Designing a minibinder against an FMN reductase-like protein

The target is the NADPH-dependent FMN reductase-like domain-containing protein of Rhizophlyctis rosea.

Target sequence: MRSFHSIARPLFRNAPPTTIHRSPFPALTLNPVHSYPFSIRLSSSSTKPFTYAIIHGSVRPNRLGERLVKFLQAEITERGDKALIVEANGIPTLEKKYAEYIAAKEEPPAGLHAIHENLTTADGFVVVTAEYNSTMPPGLTNVMDYFLPEYNRKPALISSYSYGIFGGIRASTAARSFLSNLGLITLPSHFPVPNLGDKVILPNGKLVDKSFKGRVKIVLDELDWVTDAIRSKRERDVKG

Starting binder: MTAEEIVEKEMKVLERMFDKEMAKLMIRIFKKKAGDNPEQLQQILDELEEIKQLYIDTGFIEASEDDN

Predicted structure:
């Protein structure tokens, strides 16, 4: 549980600022940037695509959050990245963690193998939460509590929502605490969506209130930046 | 305090909790919800104050002299 102590010490040494800048397209090609077709890619997103897991914790029949999930999936996809959806629907109440089933050579409840694969593949997370009594809905915590190592050293963006004018921002504080204890690195920014409904986002995920367009870009730019930094470090550690 | 002074103070609170762009968005939403109804505006501001205190209590923002 307290693995963030080890993360803080052994992984964040005083790396020279130029190491990451030069690693992928080296100066091995040796020419000035403008002589290569990749110069724009090196400056903007040399490690894309990223894979994000969008976690949708609602199990209600007419799920308001579904349109927000579809909007975020479309935004991530438009940026050239992949968005995997993790649904809490159909997942039974936790009795054993996924790893306990695996260690015992028992078949876990249906759906957990696919969720494990999606969480493992993800470079980062987008956690979409309603607000039930100032905290996260039980479906969200239930599905996420099945897993632990799949989250380690990966970033998370929190997106809260409500019908009301505050957009679930009380649940965001509970979510930060919960996600940090799972080993996720929560972004400073989060994406609350007040007044969620047809005047903001249509059921198919299409944005109506364009004032959210700039805001979503800001938080997804931050998510990409942190994801790139962390994934690059994880990849270096595995290969080296 | 005037209505303008109240809005300016709440803008700064929201900027501490989020960022300037989200603060602008939420202020617009609060004004639209309240319209010309001062009781509705005050209810919204009272609830925001509770949420601000939650953010202070959980350590996501620091208290300022204006909070005390």
């Amino acid at each position: 549980m307290r693995s963030f102590h080890s993360i803080a010490r052994p992984l964040f040494r005083n790396a020279p600022p130029t190491t990451i800048h030069r690693s992928p397209f080296p100066a091995l090609t040796l020419n000035p940037v403008h002589s290569y077709p990749f110069s724009i890619r090196l400056s903007s997103s040399s490690t894309k695509p990223f894979t994000y897991a969008i976690i949708h914790g609602s199990v209600r029949p007419n799920r308001l959050g579904e349109r927000l999930v579809k909007f975020l999936q479309a935004e991530i996809t438009e940026r050239g990245d992949k968005a995997l959806i993790v649904e809490a629907n159909g997942i039974p109440t936790l009795e054993k963690k996924y790893a306990e089933y695996i260690a015992a050579k028992e078949e876990p409840p249906a759906g957990l193998h696919a969720i494990h694969e999606n969480l493992t593949t993800a470079d980062g997370f987008v956690v979409v939460t309603a607000e039930y009594n100032s905290t996260m809905p039980p479906g969200l915590t239930n599905v996420m509590d099945y897993f632990l190592p799949e989250y380690n050293r990966k970033p998370a963006l929190i997106s809260s929502y409500s019908y009301g004018i505050f957009g679930g921002i009380r649940a965001s504080t509970a979510a930060r605490s919960f996600l940090s204890n799972l080993g996720l690195i929560t972004l400073p920014s989060h994406f609350p969506v007040p007044n969620l409904g047809d005047k903001v986002i249509l059921p198919n995920g299409k944005l109506v209130d364009k004032s959210f367009k700039g805001r979503v870009k800001i938080v997804l730019d931050e998510l990409d930046w942190v994801t790139d930094a962390i994934r690059s470090k994880r990849e270096r550690d595995v290969k080296g | 305090m005037t209505a303008e002074e109240i809005v300016e103070k709440e803008m700064k609170v929201l900027e501490r909790m989020f960022d300037k762009e989200m603060a602008k968005l939420m202020i617009r939403i609060f004004k639209k919800k309240a319209g010309d109804n001062p009781e509705q505006l005050q209810q919204i501001l009272d609830e925001l104050e509770e949420i601000k205190q939650l953010y202070i209590d959980t350590g996501f923002i620091e208290a300022s002299e204006d909070d005390n």

Every structure and binding effect described here is a computer prediction, and none has been measured.

Trial 1 makes the edit F18→I in the starting design, our first template. F18, in a binder loop, rests against the target's I169 and H190. Can a branched aliphatic side chain replace the ring?

Result: Predicted affinity falls sharply. I18 touches H190 but not I169, and contacts rearrange along binder helix 2. The ring's reach probably helps seat this part of the binder.

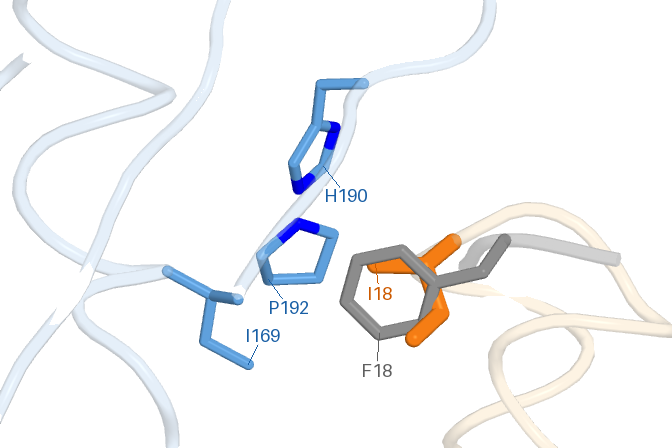
F18→I near target I169, H190 and P192, with the old side chain gray, the new one orange and the target's residues blue. Only one of the repeated predictions is pictured each time, with dashes for its possible hydrogen bonds; only those that persist from model to model count as bonds in the text.

Trial 2 is E47→F. In binder helix 3, E47 lies against the target's F166 and R170 and forms a salt bridge with the arginine. What does an aromatic ring do here?

Result: Computed binding goes far down, and the complex cannot be modelled with confidence. The edit both removes a charge and adds bulk, so this trial alone cannot say which matters.

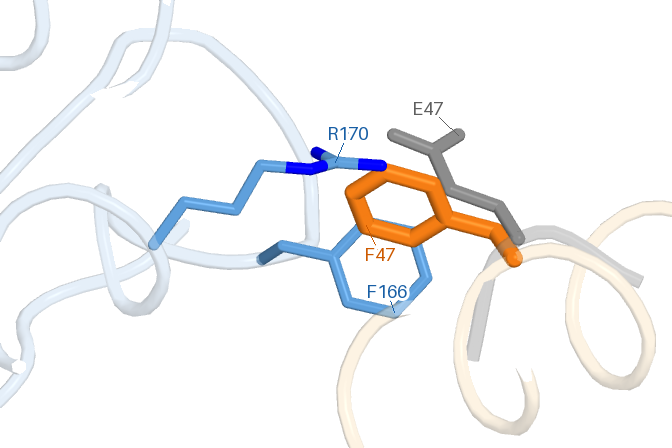
E47→F, laid onto the template's pose, with target F166 and R170.

Trial 3 tries D19→Y. The binder's loop residue D19 forms a salt bridge with the target's R215. How does tyrosine compare?

Result: The variant scores far below the template and has no reliable pose. Losing the charge pair, fitting a large ring into the loop, or both could be responsible.

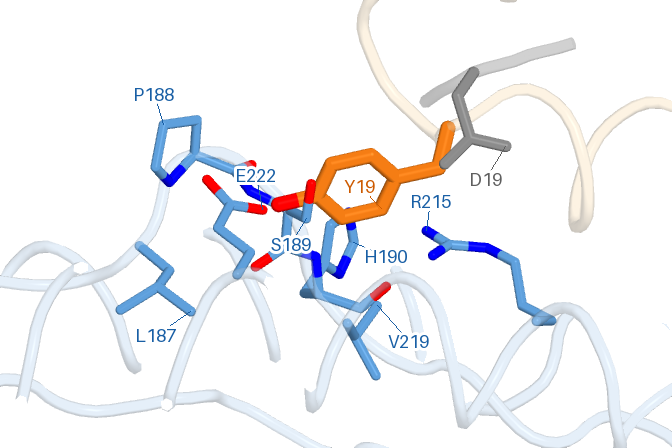
D19→Y, laid onto the template's pose, with target residues including H190, R215 and E222.

Trial 4 is F60→Y. From a loop after binder helix 3, F60 leans on the target's T173 and R176. Does adding a hydroxyl matter?

Result: Predicted affinity holds about level, and the template stays. Y60 keeps those contacts and hydrogen-bonds to the backbone of target S172. The bond may only repay the cost of taking the hydroxyl away from water.

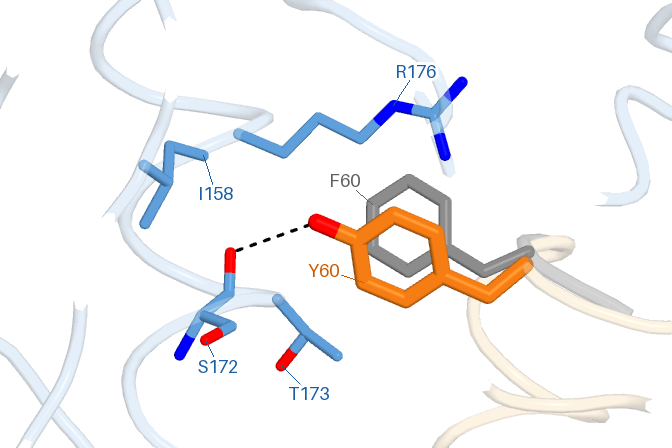
F60→Y with target S172, T173 and R176, the old binder laid onto the new pose.

Trial 5 makes the edit E47→A. What happens when the glutamate that touches target F166 and pairs with R170 is cut back to a methyl group?

Result: Computed binding is essentially unchanged, so the template keeps E47. A47 still touches F166 but leaves R170. The salt bridge seems dispensable, perhaps because the binder's E50 also pairs with R170. That points to bulk as the likelier problem with phenylalanine here.

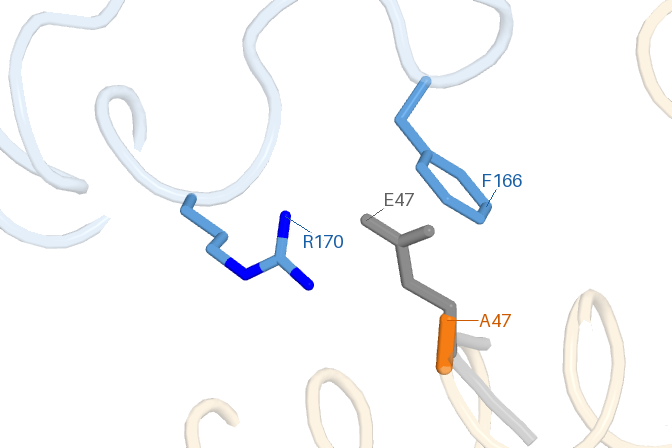
E47→A beside target F166 and R170.

Trial 6 is Y55→L. In binder helix 3, Y55 lies against the target's I169 and T173 and hydrogen-bonds to the I169 backbone. Is a simple hydrophobic side chain enough?

Result: The variant underperforms badly in silico, with no dependable binding pose. Leucine is shorter and has neither ring nor hydroxyl, so it presumably cannot reproduce the packing or the bond.

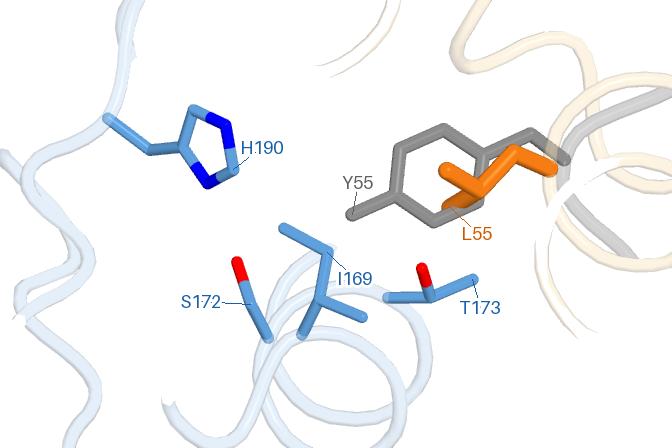
Y55→L with target I169, S172, T173 and H190.

Trial 7, Y55→F, keeps the ring that meets target I169 and T173 and removes only the hydroxyl. What is that one group worth?

Result: Predicted affinity falls, though less than with leucine. F55 touches the target's T173 and H190 but loses both the hydrogen bond and the packing with I169. Ring and hydroxyl each appear to contribute.

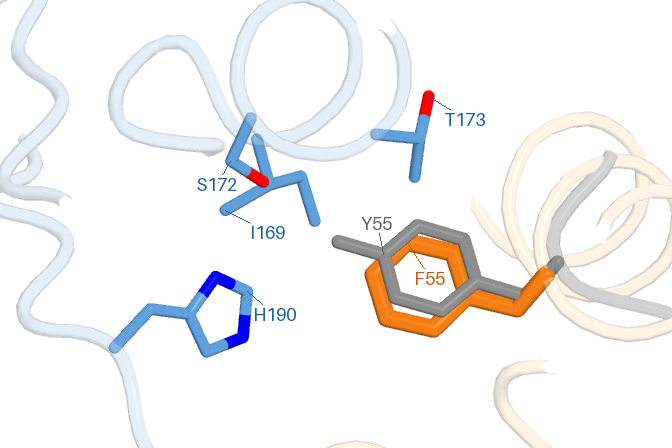
Y55→F with target I169, S172, T173 and H190.

Trial 8 tries Y55→H. Histidine is aromatic and can donate a hydrogen bond. Can it take over tyrosine's contacts with target I169 and T173?

Result: Computed binding drops steeply, and the binder's placement becomes uncertain. The smaller, more polar ring probably falls short of the backbone while offering less hydrophobic surface.

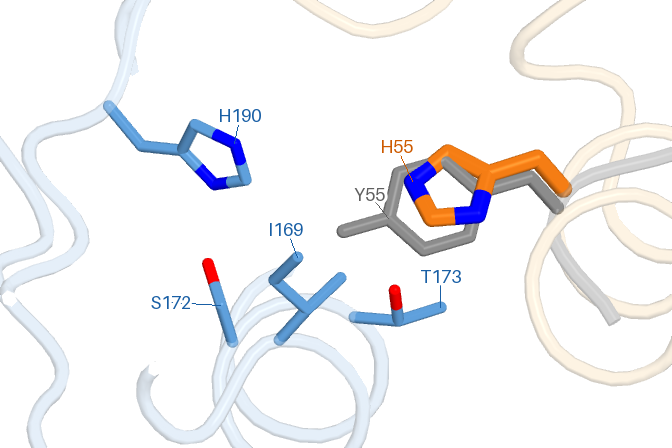
Y55→H with target I169, S172, T173 and H190.

Trial 9 is L25→I. In binder helix 2, L25 touches the target's F212. Does it matter where the side chain branches?

Result: The variant outperforms the template in silico and takes its place. I25 keeps F212 and also meets the target's S211 and R215, suggesting a closer fit to this target helix. The gain comes even though binder K32 now sits near the target's like-charged K199.

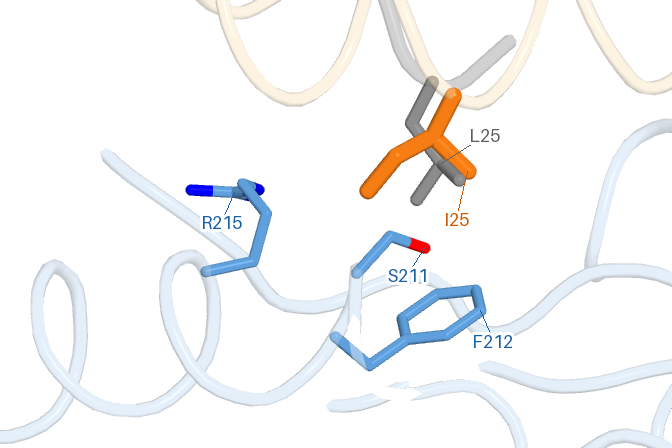
L25→I with target S211, F212 and R215.

Trial 10 makes the edit F30→L in the template, which now carries I25. F30, in binder helix 2, presses against the target's I165 and F166. Will leucine serve as well?

Result: It scores well below the template, and no trustworthy pose emerges. These hydrophobic target loop residues probably need the breadth of a ring to cover them.

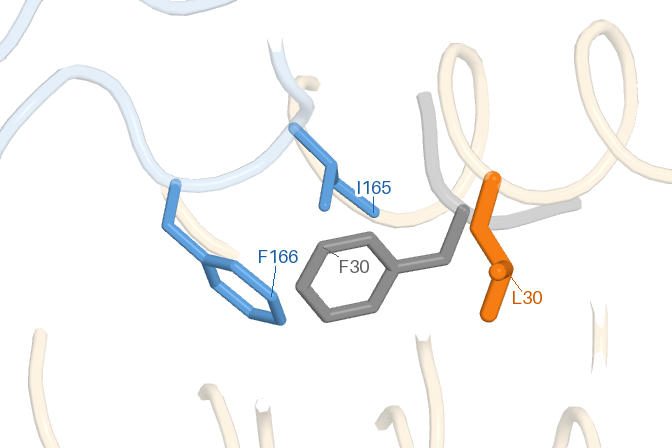
F30→L facing target I165 and F166.

Trial 11 is L48→H. From binder helix 3, L48 contacts the target's F166. How does a polar ring fare beside that phenylalanine?

Result: Predicted affinity falls a long way. H48 still touches F166, but the binder shifts on the target. Burying polar nitrogens in a hydrophobic cluster is a plausible cost.

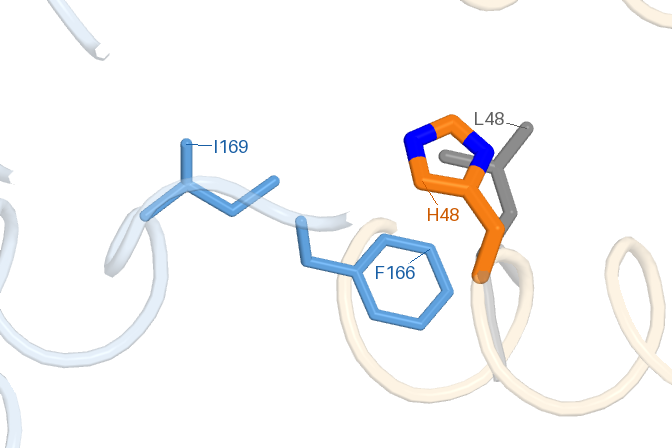
L48→H near target F166 and I169.

Trial 12 tries M26→F. In binder helix 2, M26 touches the target's F166. What follows when a rigid ring replaces this flexible chain?

Result: Computed binding goes up, and F26 joins I25 in the template. The ring keeps F166 and reaches the target's I169, P192 and P194, while binder I44 gains contact with F166. Phenylalanine seems to fill a hydrophobic hollow that methionine leaves partly empty.

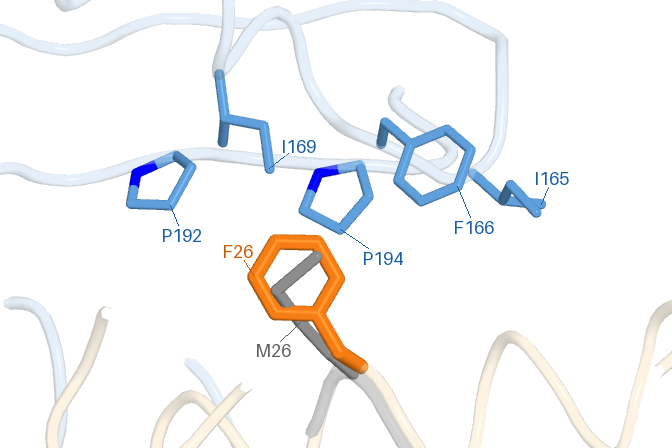
M26→F among target I165, F166, I169, P192 and P194.

Trial 13 is I51→H. In binder helix 3, I51 sits against the target's F166, I169 and R170. Does histidine suit these mixed surroundings?

Result: The variant scores below the template. H51 keeps the same neighbours and adds a hydrogen bond to R170, but binder F26 loses target I169 and binder I44 loses F166. The new bond apparently does not make up for poorer hydrophobic packing.

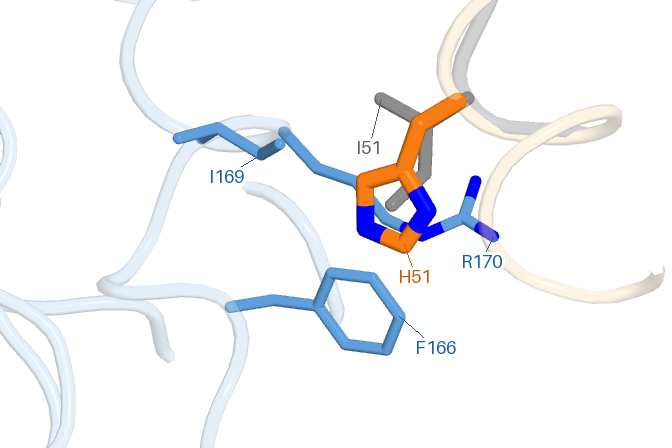
I51→H with target F166, I169 and R170.

Trial 14 makes the edit Y55→E. In the current template, Y55 bonds to the backbone of target I169 and lies against I169, T173 and H190. What can a carboxylate do in its place?

Result: Predicted affinity falls heavily. E55 hydrogen-bonds to T173 but gives up the tyrosine's packing and backbone bond. Like the other replacements, it lacks the large ring tipped with a donor that this site seems to favor.

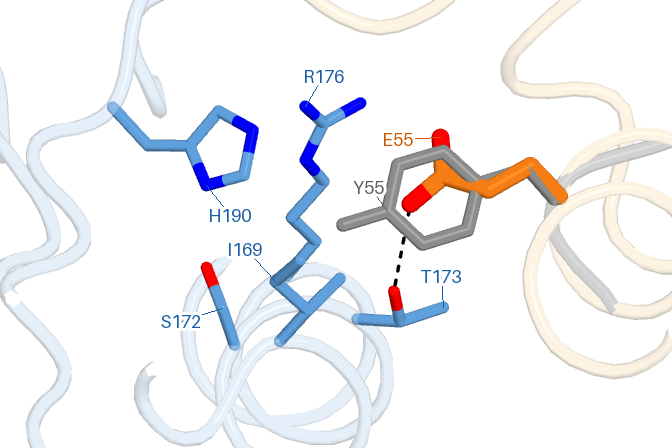
Y55→E with target I169, S172, T173, R176 and H190.

Trial 15 is M22→F. In binder helix 2, M22 meets the target's P192, P194 and R215. Does this methionine respond to a ring as M26 does?

Result: The variant scores about the same as the template and is not kept. F22 holds P192 and R215 and trades P194 for F212, while binder F18 loses target I169, and binder D19 and E21 lose packing on R215. Gains and losses may cancel.

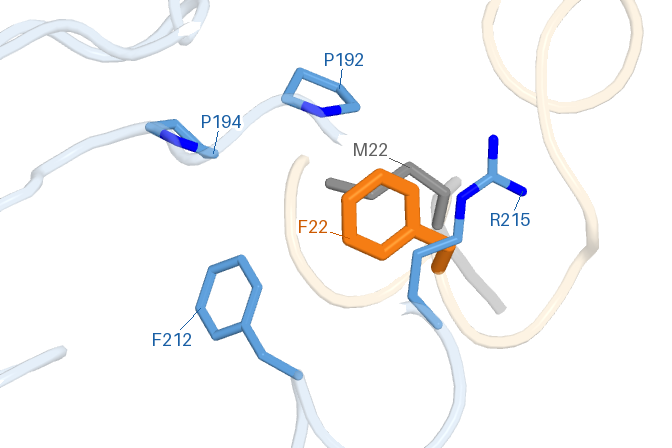
M22→F with target P192, P194, F212 and R215.

Trial 16 repeats F30→L, now with F26 in the template. F30 still covers the target's I165 and F166. Does the nearby ring make it replaceable?

Result: Computed binding again goes down sharply. L30 only grazes I165 and misses F166, and binder K33 loses I165 too. The two phenylalanines seem to do separate jobs.

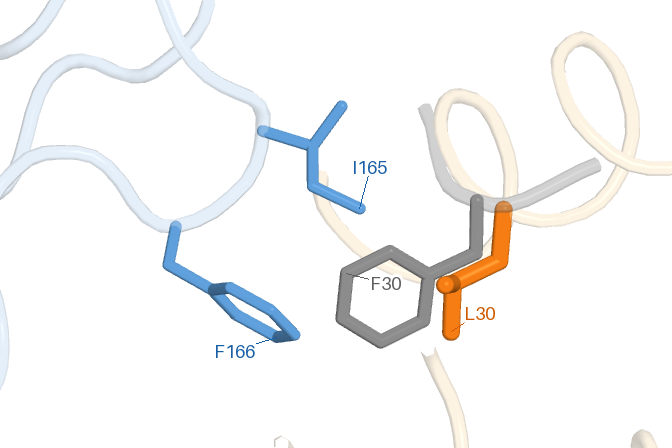
F30→L in the F26 template, with target I165 and F166.

Trial 17 is E62→Q. E62 lies in the binder's C-terminal loop and has no lasting contact with the target. Does its charge count?

Result: Predicted affinity hardly moves, and the template stays. Q62 makes no stable contact either, which probably explains the indifference.

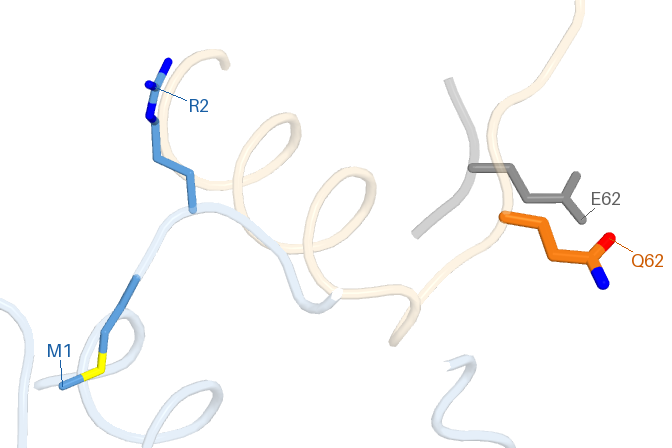
E62→Q with target M1 and R2.

Trial 18 tries I61→L in the same binder loop, where I61 also lacks a consistent partner on the target. Does a change of branching matter here?

Result: The variant performs on a par with the template in silico and is not adopted. L61 likewise finds no regular partner. Binder F26 loses target I169, a distant change that the contacts do not explain.

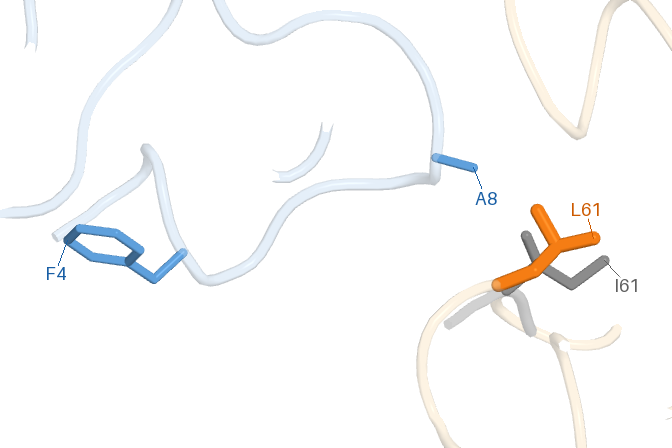
I61→L with target F4 and A8.

The best design overall carries L25→I and M26→F. It scores far above the starting binder, and its interface is predicted with confidence.

Final binder: MTAEEIVEKEMKVLERMFDKEMAKIFIRIFKKKAGDNPEQLQQILDELEEIKQLYIDTGFIEASEDDN

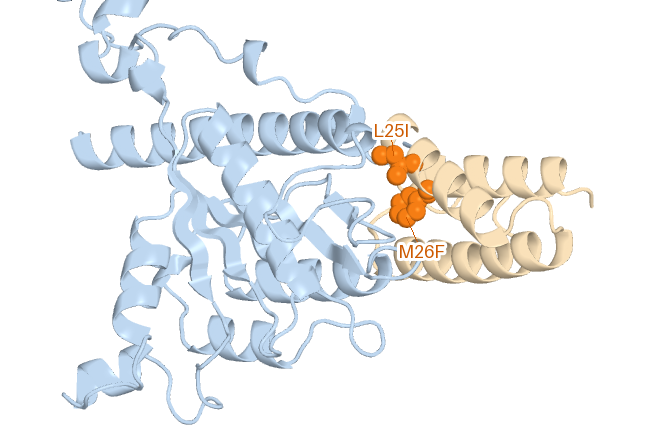
The final complex, with the target pale blue, the binder pale orange and the side chains that differ from the start as orange spheres.

The predictions favor a binder that covers the target's hydrophobic I165, F166, I169, P192 and P194 with closely fitting nonpolar side chains. In binder numbering, that means phenylalanine at 18, 26 and 30, leucine at 48 and isoleucine at 51. They also favor isoleucine at 25 against target F212, tyrosine at 55 for its packing and its bond to the target I169 backbone, and aspartate over tyrosine at 19 beside target R215.

There is modelled latitude at binder positions 22 (methionine or phenylalanine), 47 (glutamate or alanine) and 60 (phenylalanine or tyrosine), and for conservative edits at 61 and 62. The predictions argue against shrinking the rings at 18, 30 and 55, putting histidine at 48 or 51, and placing a bulky ring at 47. None of the added hydrogen bonds comes with higher predicted affinity, while both gains come with broader packing from a nonpolar side chain.